Client: My nanobody covers a helical surface, dotted with charged and polar side chains, on a DUF1311 domain-containing protein from Verrucomicrobiaceae.

The target is: MKLPSMLFLLAFAPLTVHAQSNAEMKEEAGSILDKSDQAMNKAYQQLLSILNDEGKKRLRETQRAWLAYRDAQAGFDSHHMAGGTGEGLERLGSLNMLTGERTKRLQEDYKRFKEFQ

The starting binder is: QVQLVESGGGLVQPGGSLRLSCAASGFYVFNATMGWYRQAPGKQRELVARFSILEEPYYADSVKGRFTISGDNAKNTVYLQMNSLKPEDTAVYYCNAIKRRYYSGGGYDNYWGQGTQVTVSS

What holds them together?

Consultant: Every structure and binding effect here is computed, not measured. Numbering runs sequentially along each chain, without an antibody scheme. The binder's CDR1 lies along the target's Asp34 to Gln45, CDR2 reaches Tyr44 and Arg60 to Leu67, and CDR3 meets a patch including Asp37, Asp71 and Leu92. Each candidate carries binder mutations and is compared with the current lead, initially your starting sequence.

Client: Does Leu54Thr improve predicted recognition of the target?

Consultant: No, it worsens sharply. In CDR2, Leu54 rests against the target's Gln63 and Leu67, and its backbone hydrogen-bonds to Arg64. Shorter, more polar threonine may cover that patch less well, but the candidate has no reliable pose to confirm this.

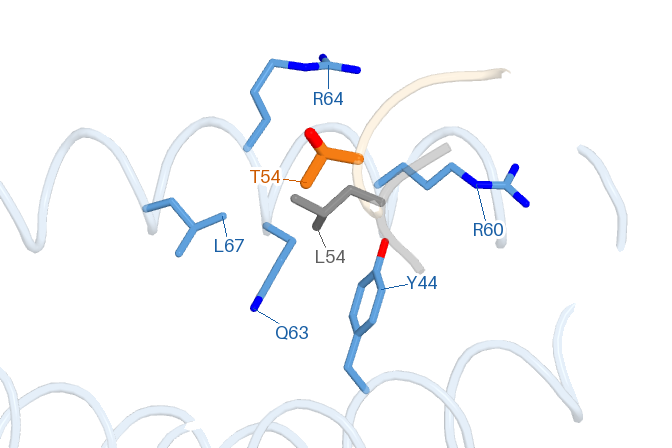
Leu54Thr near the target's Gln63, Arg64 and Leu67, with the old side chain gray, the new one orange and target residues blue. Throughout, dashed lines are the polar contacts of just the one model drawn; the text follows the consensus of the predictions, so the two can differ.

Client: Does Tyr28Arg + Phe30Tyr + Glu56Tyr + Tyr103Phe leave predicted binding unchanged?

Consultant: No, it goes far down. In the lead, Tyr28 lies against the target's Asp34, Lys35 and Gln38, Phe30 against Gln45, and Tyr103 against Lys26 and Leu92. Glu56 forms a salt bridge with the target's Arg60, which tyrosine cannot replace. The new pose is uncertain, and no single mutation can be blamed.

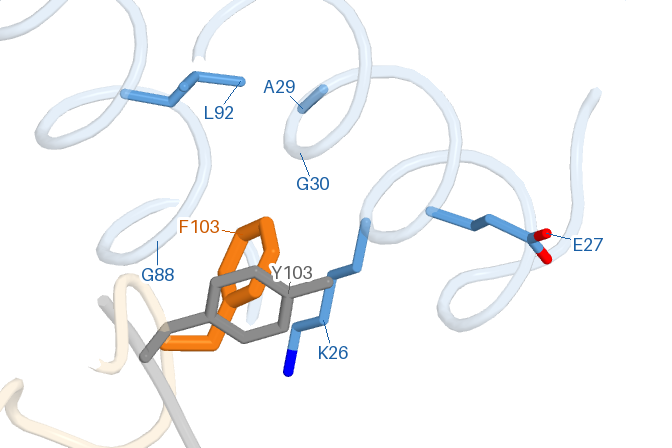
Tyr103Phe with the target's Lys26, Glu27 and Leu92.

Client: I'm deciding whether to order Ile53Gly + Lys99Arg. Should I expect it to bind better or worse than the current lead?

Consultant: Much worse, by prediction. Ile53 sits against the target's Asn41 and Tyr44, with a backbone hydrogen bond to the latter, while Lys99 pairs with Asp34. Glycine removes the packing side chain, and arginine keeps the charge but changes its shape. Either could matter, since no dependable pose emerges.

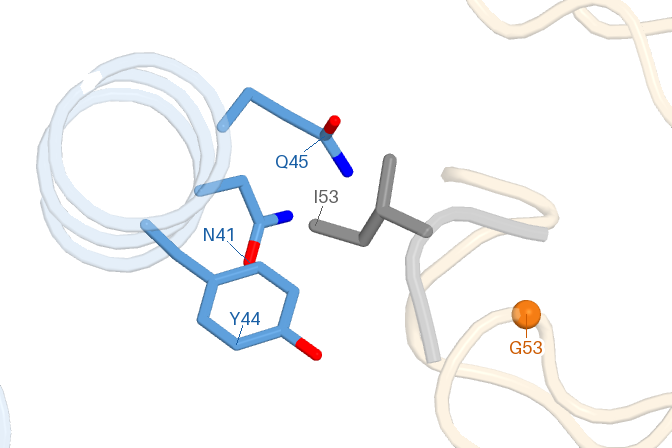
Ile53Gly beside the target's Asn41, Tyr44 and Gln45.

Client: Does Tyr103Lys make this a weaker binder?

Consultant: No, predicted binding is about the same, so the lead stays. This CDR3 position gives up its contacts with the target's Lys26 and Leu92, and lysine only grazes Arg91. The binder's Tyr28 also loses Lys35, and Asn31 loses its hydrogen bond to the Gln38 backbone. The ring at 103 appears dispensable.

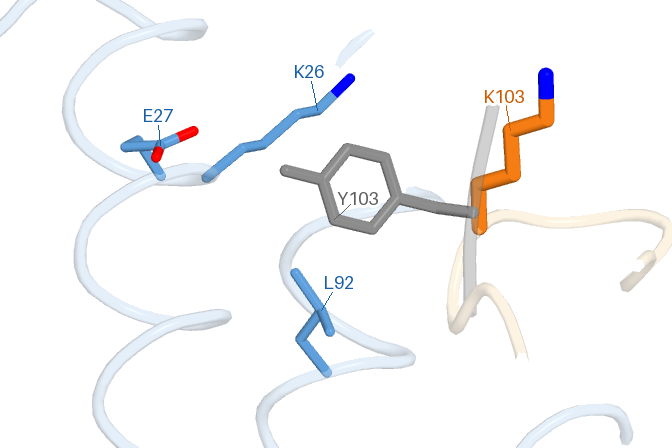
Tyr103Lys near the target's Lys26, Glu27 and Leu92.

Client: Does Ile53Arg + Tyr103Ile give better recognition?

Consultant: No, predicted recognition is far poorer, and the binder cannot be placed with confidence. Arginine brings a long, charged chain to where Ile53 meets the target's Asn41 and Tyr44. Since position 103 can do without its ring, I suspect 53, although this pair doesn't isolate it.

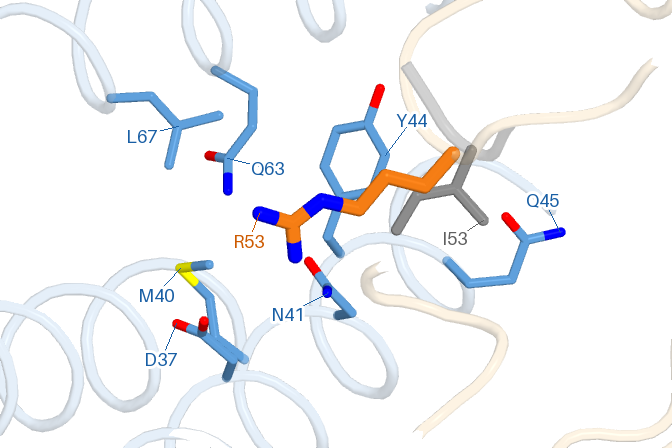
Ile53Arg, overlaid on the lead's pose, among the target's Asn41, Tyr44, Gln45 and Leu67.

Client: Is binding unaffected by Tyr28Asp + Asn31Ser + Ile53Gly + Lys99Arg?

Consultant: No, it is predicted to fall. Asn31 hydrogen-bonds to the target's Asn41 and to the backbone of Asp34 and Gln38, a span serine may be too short for. Asp28 would also put negative charge near the target's Asp34. With no settled pose, I can't explain why the drop is smaller than for Ile53Gly + Lys99Arg alone.

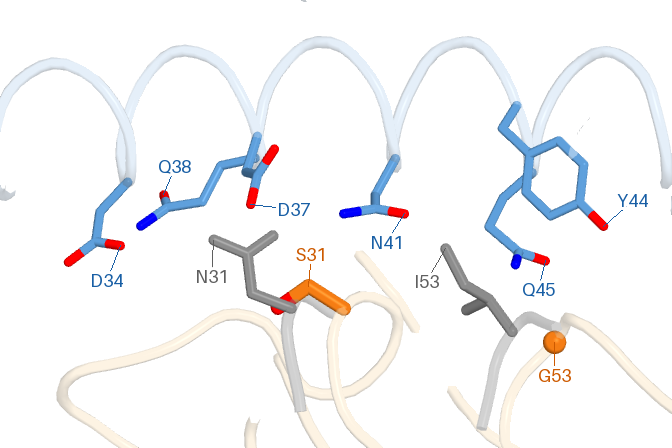
Ile53Gly and Asn31Ser with the target's Asp34, Gln38, Asn41 and Tyr44.

Client: Would Ser52Thr + Ile98Glu bind better or worse than the current lead?

Consultant: Neither, the prediction is about the same. These positions, in CDR2 and CDR3, make no lasting contact with the target before or after mutation, which probably explains why even a new charge is tolerated. The pair isn't carried forward.

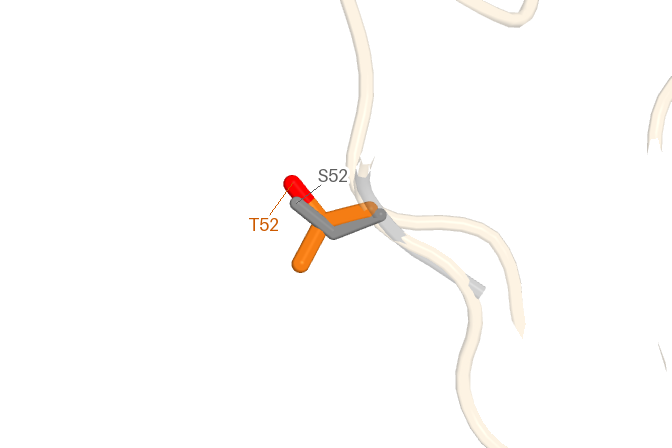
Ser52Thr, with no target residue close enough to be drawn.

Client: Does Tyr28Ser + Asn31Lys + Leu54Ile + Tyr102Leu weaken the binder?

Consultant: Yes, it is predicted to be much weaker. In CDR3, Tyr102 lies on the target's Leu33 and Leu95 and hydrogen-bonds to Asp37 and Arg70, and leucine has no hydroxyl for such bonds. The other mutations remove the ring at 28, replace the amide at 31 and reshape 54. No trustworthy pose remains to tell these effects apart.

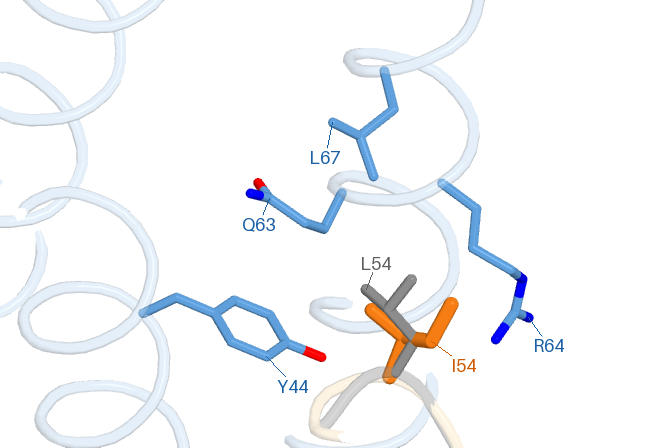
Leu54Ile, overlaid on the lead's pose, near the target's Gln63, Arg64 and Leu67.

Client: Does Glu56Ser + Arg100Ile confer improved recognition?

Consultant: No, computed recognition worsens greatly, leaving the pose unresolved. Both original residues form salt bridges, Glu56 with the target's Arg60 and Arg100 with Asp71. Arg100 also sits near the target's positive Arg70 and Arg91, but any relief from that repulsion seems outweighed by what this pair gives up.

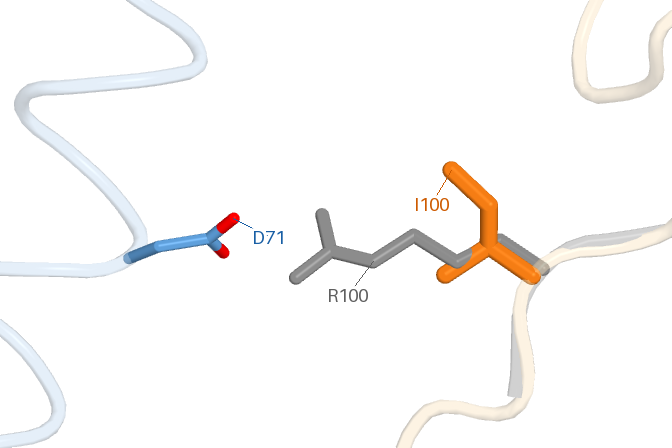
Arg100Ile beside the target's Asp71.

Client: Does binding stay the same with Tyr28Ile + Phe30Leu + Leu54Ile + Tyr102Phe?

Consultant: No, it goes down in the prediction. The new side chains are all hydrophobic, but those at 28, 30 and 54 offer different shapes to the target's Gln38, Gln45 and Leu67. Phe102 also lacks the hydroxyl suited to Asp37 and Arg70. The placement is too uncertain to say which matters.

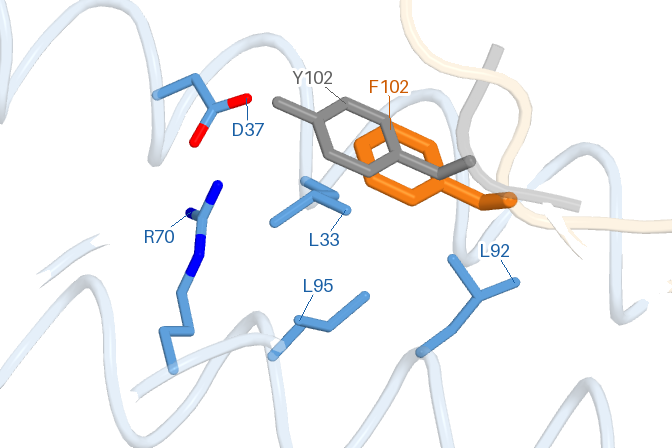
Tyr102Phe among the target's Leu33, Asp37, Arg70, Leu92 and Leu95.

Client: If I order Asn31Ser + Glu56Pro, should I expect better or worse binding?

Consultant: Far worse, computationally, and without a credible pose. Serine shortens the side chain that hydrogen-bonds along the target's Asp34 to Asn41 stretch. Proline removes the charge facing Arg60 and restricts the CDR2 backbone. Either or both could be responsible.

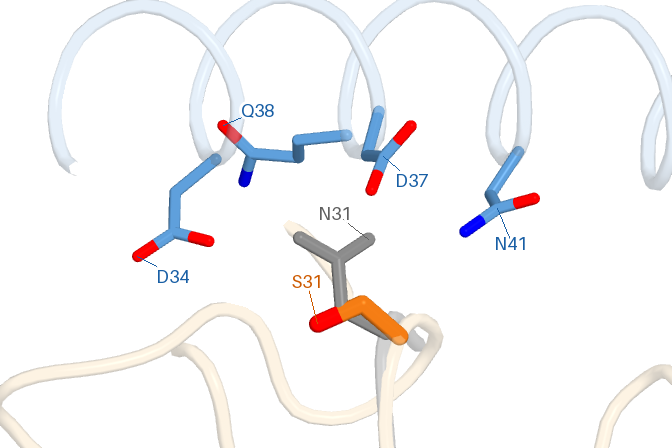
Asn31Ser, overlaid on the lead's pose, with the target's Asp34, Asp37, Gln38 and Asn41.

Client: Does Ile53Pro + Leu54Ile + Glu55Lys + Tyr102Trp make it a weaker binder?

Consultant: Yes, much weaker by prediction, with no clear docking position. Proline may distort the backbone that bonds to the target's Tyr44, and Leu54's packing is altered next door. Glu55 only brushes the target's Arg60, but lysine would bring like charges together there. Tryptophan also swaps Tyr102's hydroxyl for bulk. These are all suspects, none proven.

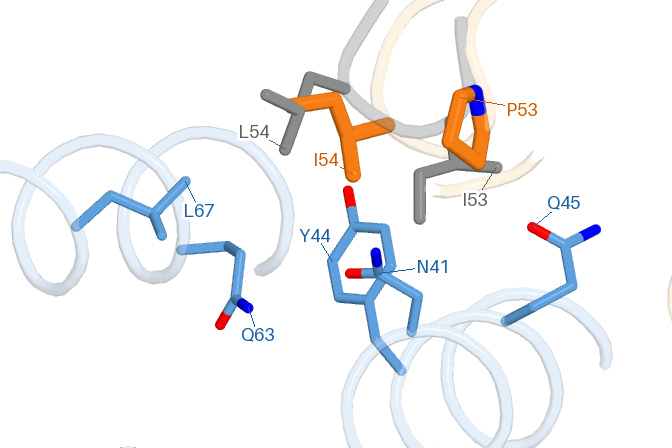
Leu54Ile and Ile53Pro, overlaid on the lead's pose, near the target's Tyr44, Gln63 and Leu67.

Client: Does Leu54Ile alone improve recognition?

Consultant: No, predicted recognition drops steeply, and the pose is again unreliable. Isoleucine is as hydrophobic as leucine but branches next to the backbone, as threonine does. In this lead, that shape may fit poorly against the target's Gln63 and Leu67. It could also account for the earlier losses in candidates containing Leu54Ile.

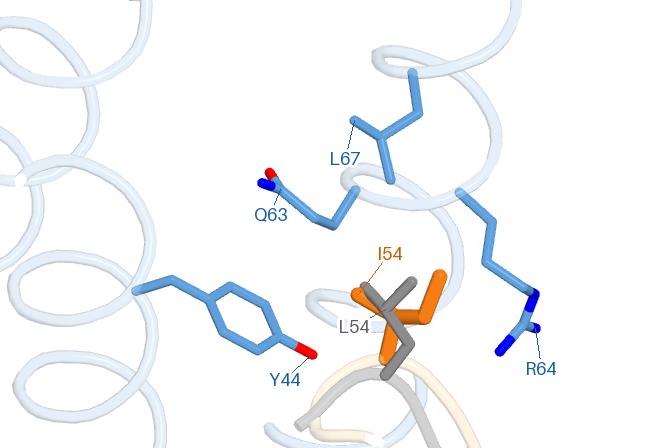
Leu54Ile beside the target's Tyr44, Gln63, Arg64 and Leu67.

Client: Does Lys99Ser + Arg100Val leave binding as it is?

Consultant: No, modelled binding goes far down. These CDR3 neighbours form salt bridges with the target's Asp34 and Asp71, which neither short, neutral replacement can make. Positive charge here looks useful, though the mutations come together and yield no firm pose.

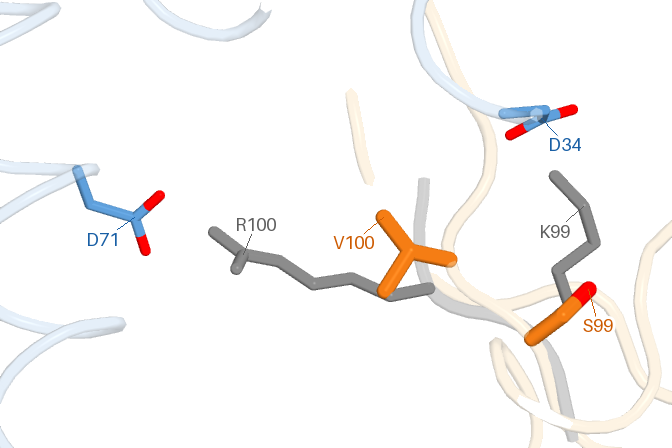
Arg100Val and Lys99Ser, overlaid on the lead's pose, with the target's Asp71 and Asp34.

Client: I'm considering Tyr28Trp + Phe30Ile + Ser52Thr + Leu54Thr. Better or worse than the current lead?

Consultant: Better; predicted binding improves, and this becomes the current lead. Ile30 keeps the backbone hydrogen bond to the target's Asn41 and now nestles against Gln38, Asn41 and Lys42 as well as Gln45. Trp28 keeps Asp34 and Gln38 but loses Lys35, while Thr52 stays clear of the target. Thr54 loses Leu67 but lies against Gln63 and Arg64, retaining its backbone bond.

Elsewhere, the binder's Glu55 gains a salt bridge with Arg64, Glu56 loses its packing on Arg60, and framework Asn73 shifts its hydrogen bond from Gln38 to Gln45. Leu54Thr fares badly alone, so its companions apparently compensate, though I can't credit any one from this candidate.

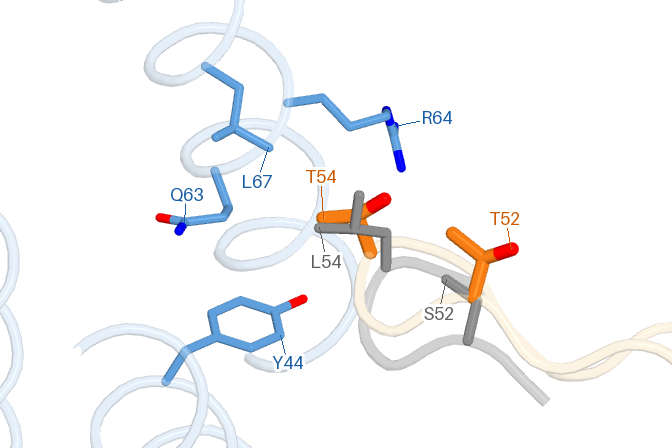
Leu54Thr and Ser52Thr, with the target's Tyr44, Gln63, Arg64 and Leu67.

Client: Does Trp28Phe + Thr54Leu weaken that new lead?

Consultant: No, it is predicted to be stronger, and it becomes the current lead. Phe28 regains the target's Lys35, and Leu54 reaches Leu67 again while keeping Gln63 and Arg64. The binder's Glu56 settles back against Arg60, and Glu55 lets go of Arg64. The recovered packing plausibly outweighs that lost salt bridge, but the two mutations aren't separated.

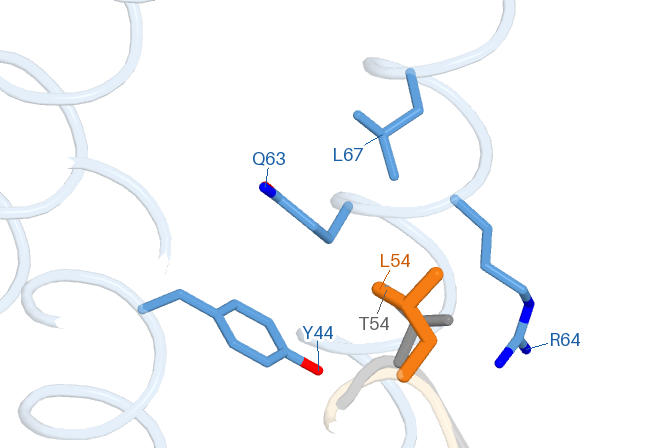
Thr54Leu among the target's Tyr44, Gln63, Arg64 and Leu67.

Client: Does Ile30Phe improve recognition?

Consultant: No, it is predicted to worsen greatly, so Ile30 stays. Phenylalanine keeps the backbone bond to the target's Asn41 and the contact with Gln45, but loses the packing against Gln38, Asn41 and Lys42. The binder's Asn73 also loses its bond to Gln45. This reversal isolates position 30, and suggests that compact isoleucine fits along the helix better than a flat ring.

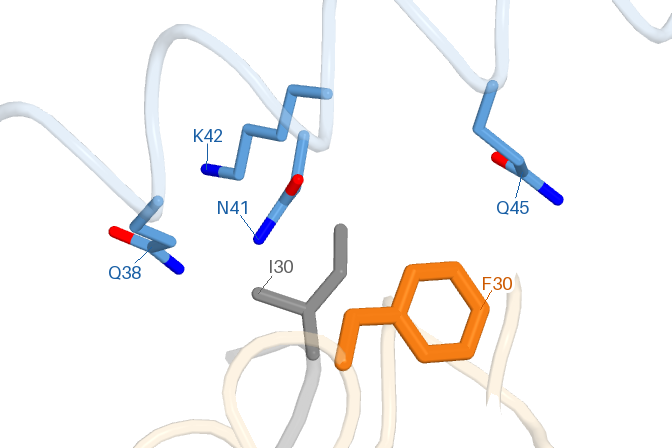
Ile30Phe beside the target's Gln38, Asn41, Lys42 and Gln45.

Client: Does Tyr103Glu leave binding unchanged?

Consultant: No, predicted binding goes up, and the mutation is kept. Glutamate gives up the target's Lys26 and Leu92 and only skims Arg91, while the binder's Tyr102 gains contact with Asp34. Negative charge may suit the vicinity of Arg91, since lysine brought no gain in the starting design. No salt bridge appears, however, so the contacts explain this only partly.

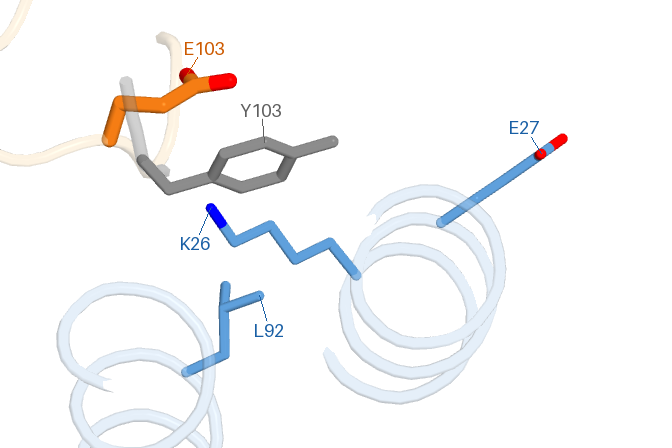
Tyr103Glu near the target's Lys26, Glu27 and Leu92.

Client: Which design is best overall?

Consultant: This last candidate, which carries Tyr28Phe + Phe30Ile + Ser52Thr + Tyr103Glu relative to the start. It is predicted to bind far better, with a confidently modelled interface.

Its sequence is: QVQLVESGGGLVQPGGSLRLSCAASGFFVINATMGWYRQAPGKQRELVARFTILEEPYYADSVKGRFTISGDNAKNTVYLQMNSLKPEDTAVYYCNAIKRRYESGGGYDNYWGQGTQVTVSS

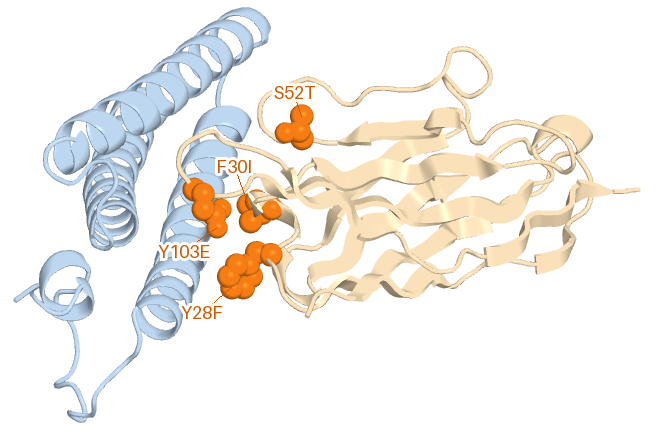
The final complex, with the target pale blue, the binder pale orange and side chains that differ from the start as orange spheres.

Client: So what does this target want from a binder?

Consultant: The predictions favor close packing along its helices, flanked by matched charges. The clearest preferences are isoleucine at binder position 30, against the target's Gln38 to Gln45, and leucine at 54, reaching Leu67. Glutamate is favored at 103, where a ring seems unnecessary. Thr52 comes along without demonstrated benefit.

Other preferences rest on contacts and combined mutations. The predictions favor a ring at 28, hydrogen-bonding Asn31, and hydrophobic Ile53 against the target's Tyr44. They retain Tyr102, which in the final design lies on Leu33 and Leu92 and hydrogen-bonds to Asp34 and Asp37. They also keep the binder's Glu56, Lys99 and Arg100 opposite the target's Arg60, Asp34 and Asp71.

They argue against restoring phenylalanine at 30, putting isoleucine or threonine alone at 54, and using combinations that replace Ile53 or strip away those salt bridges.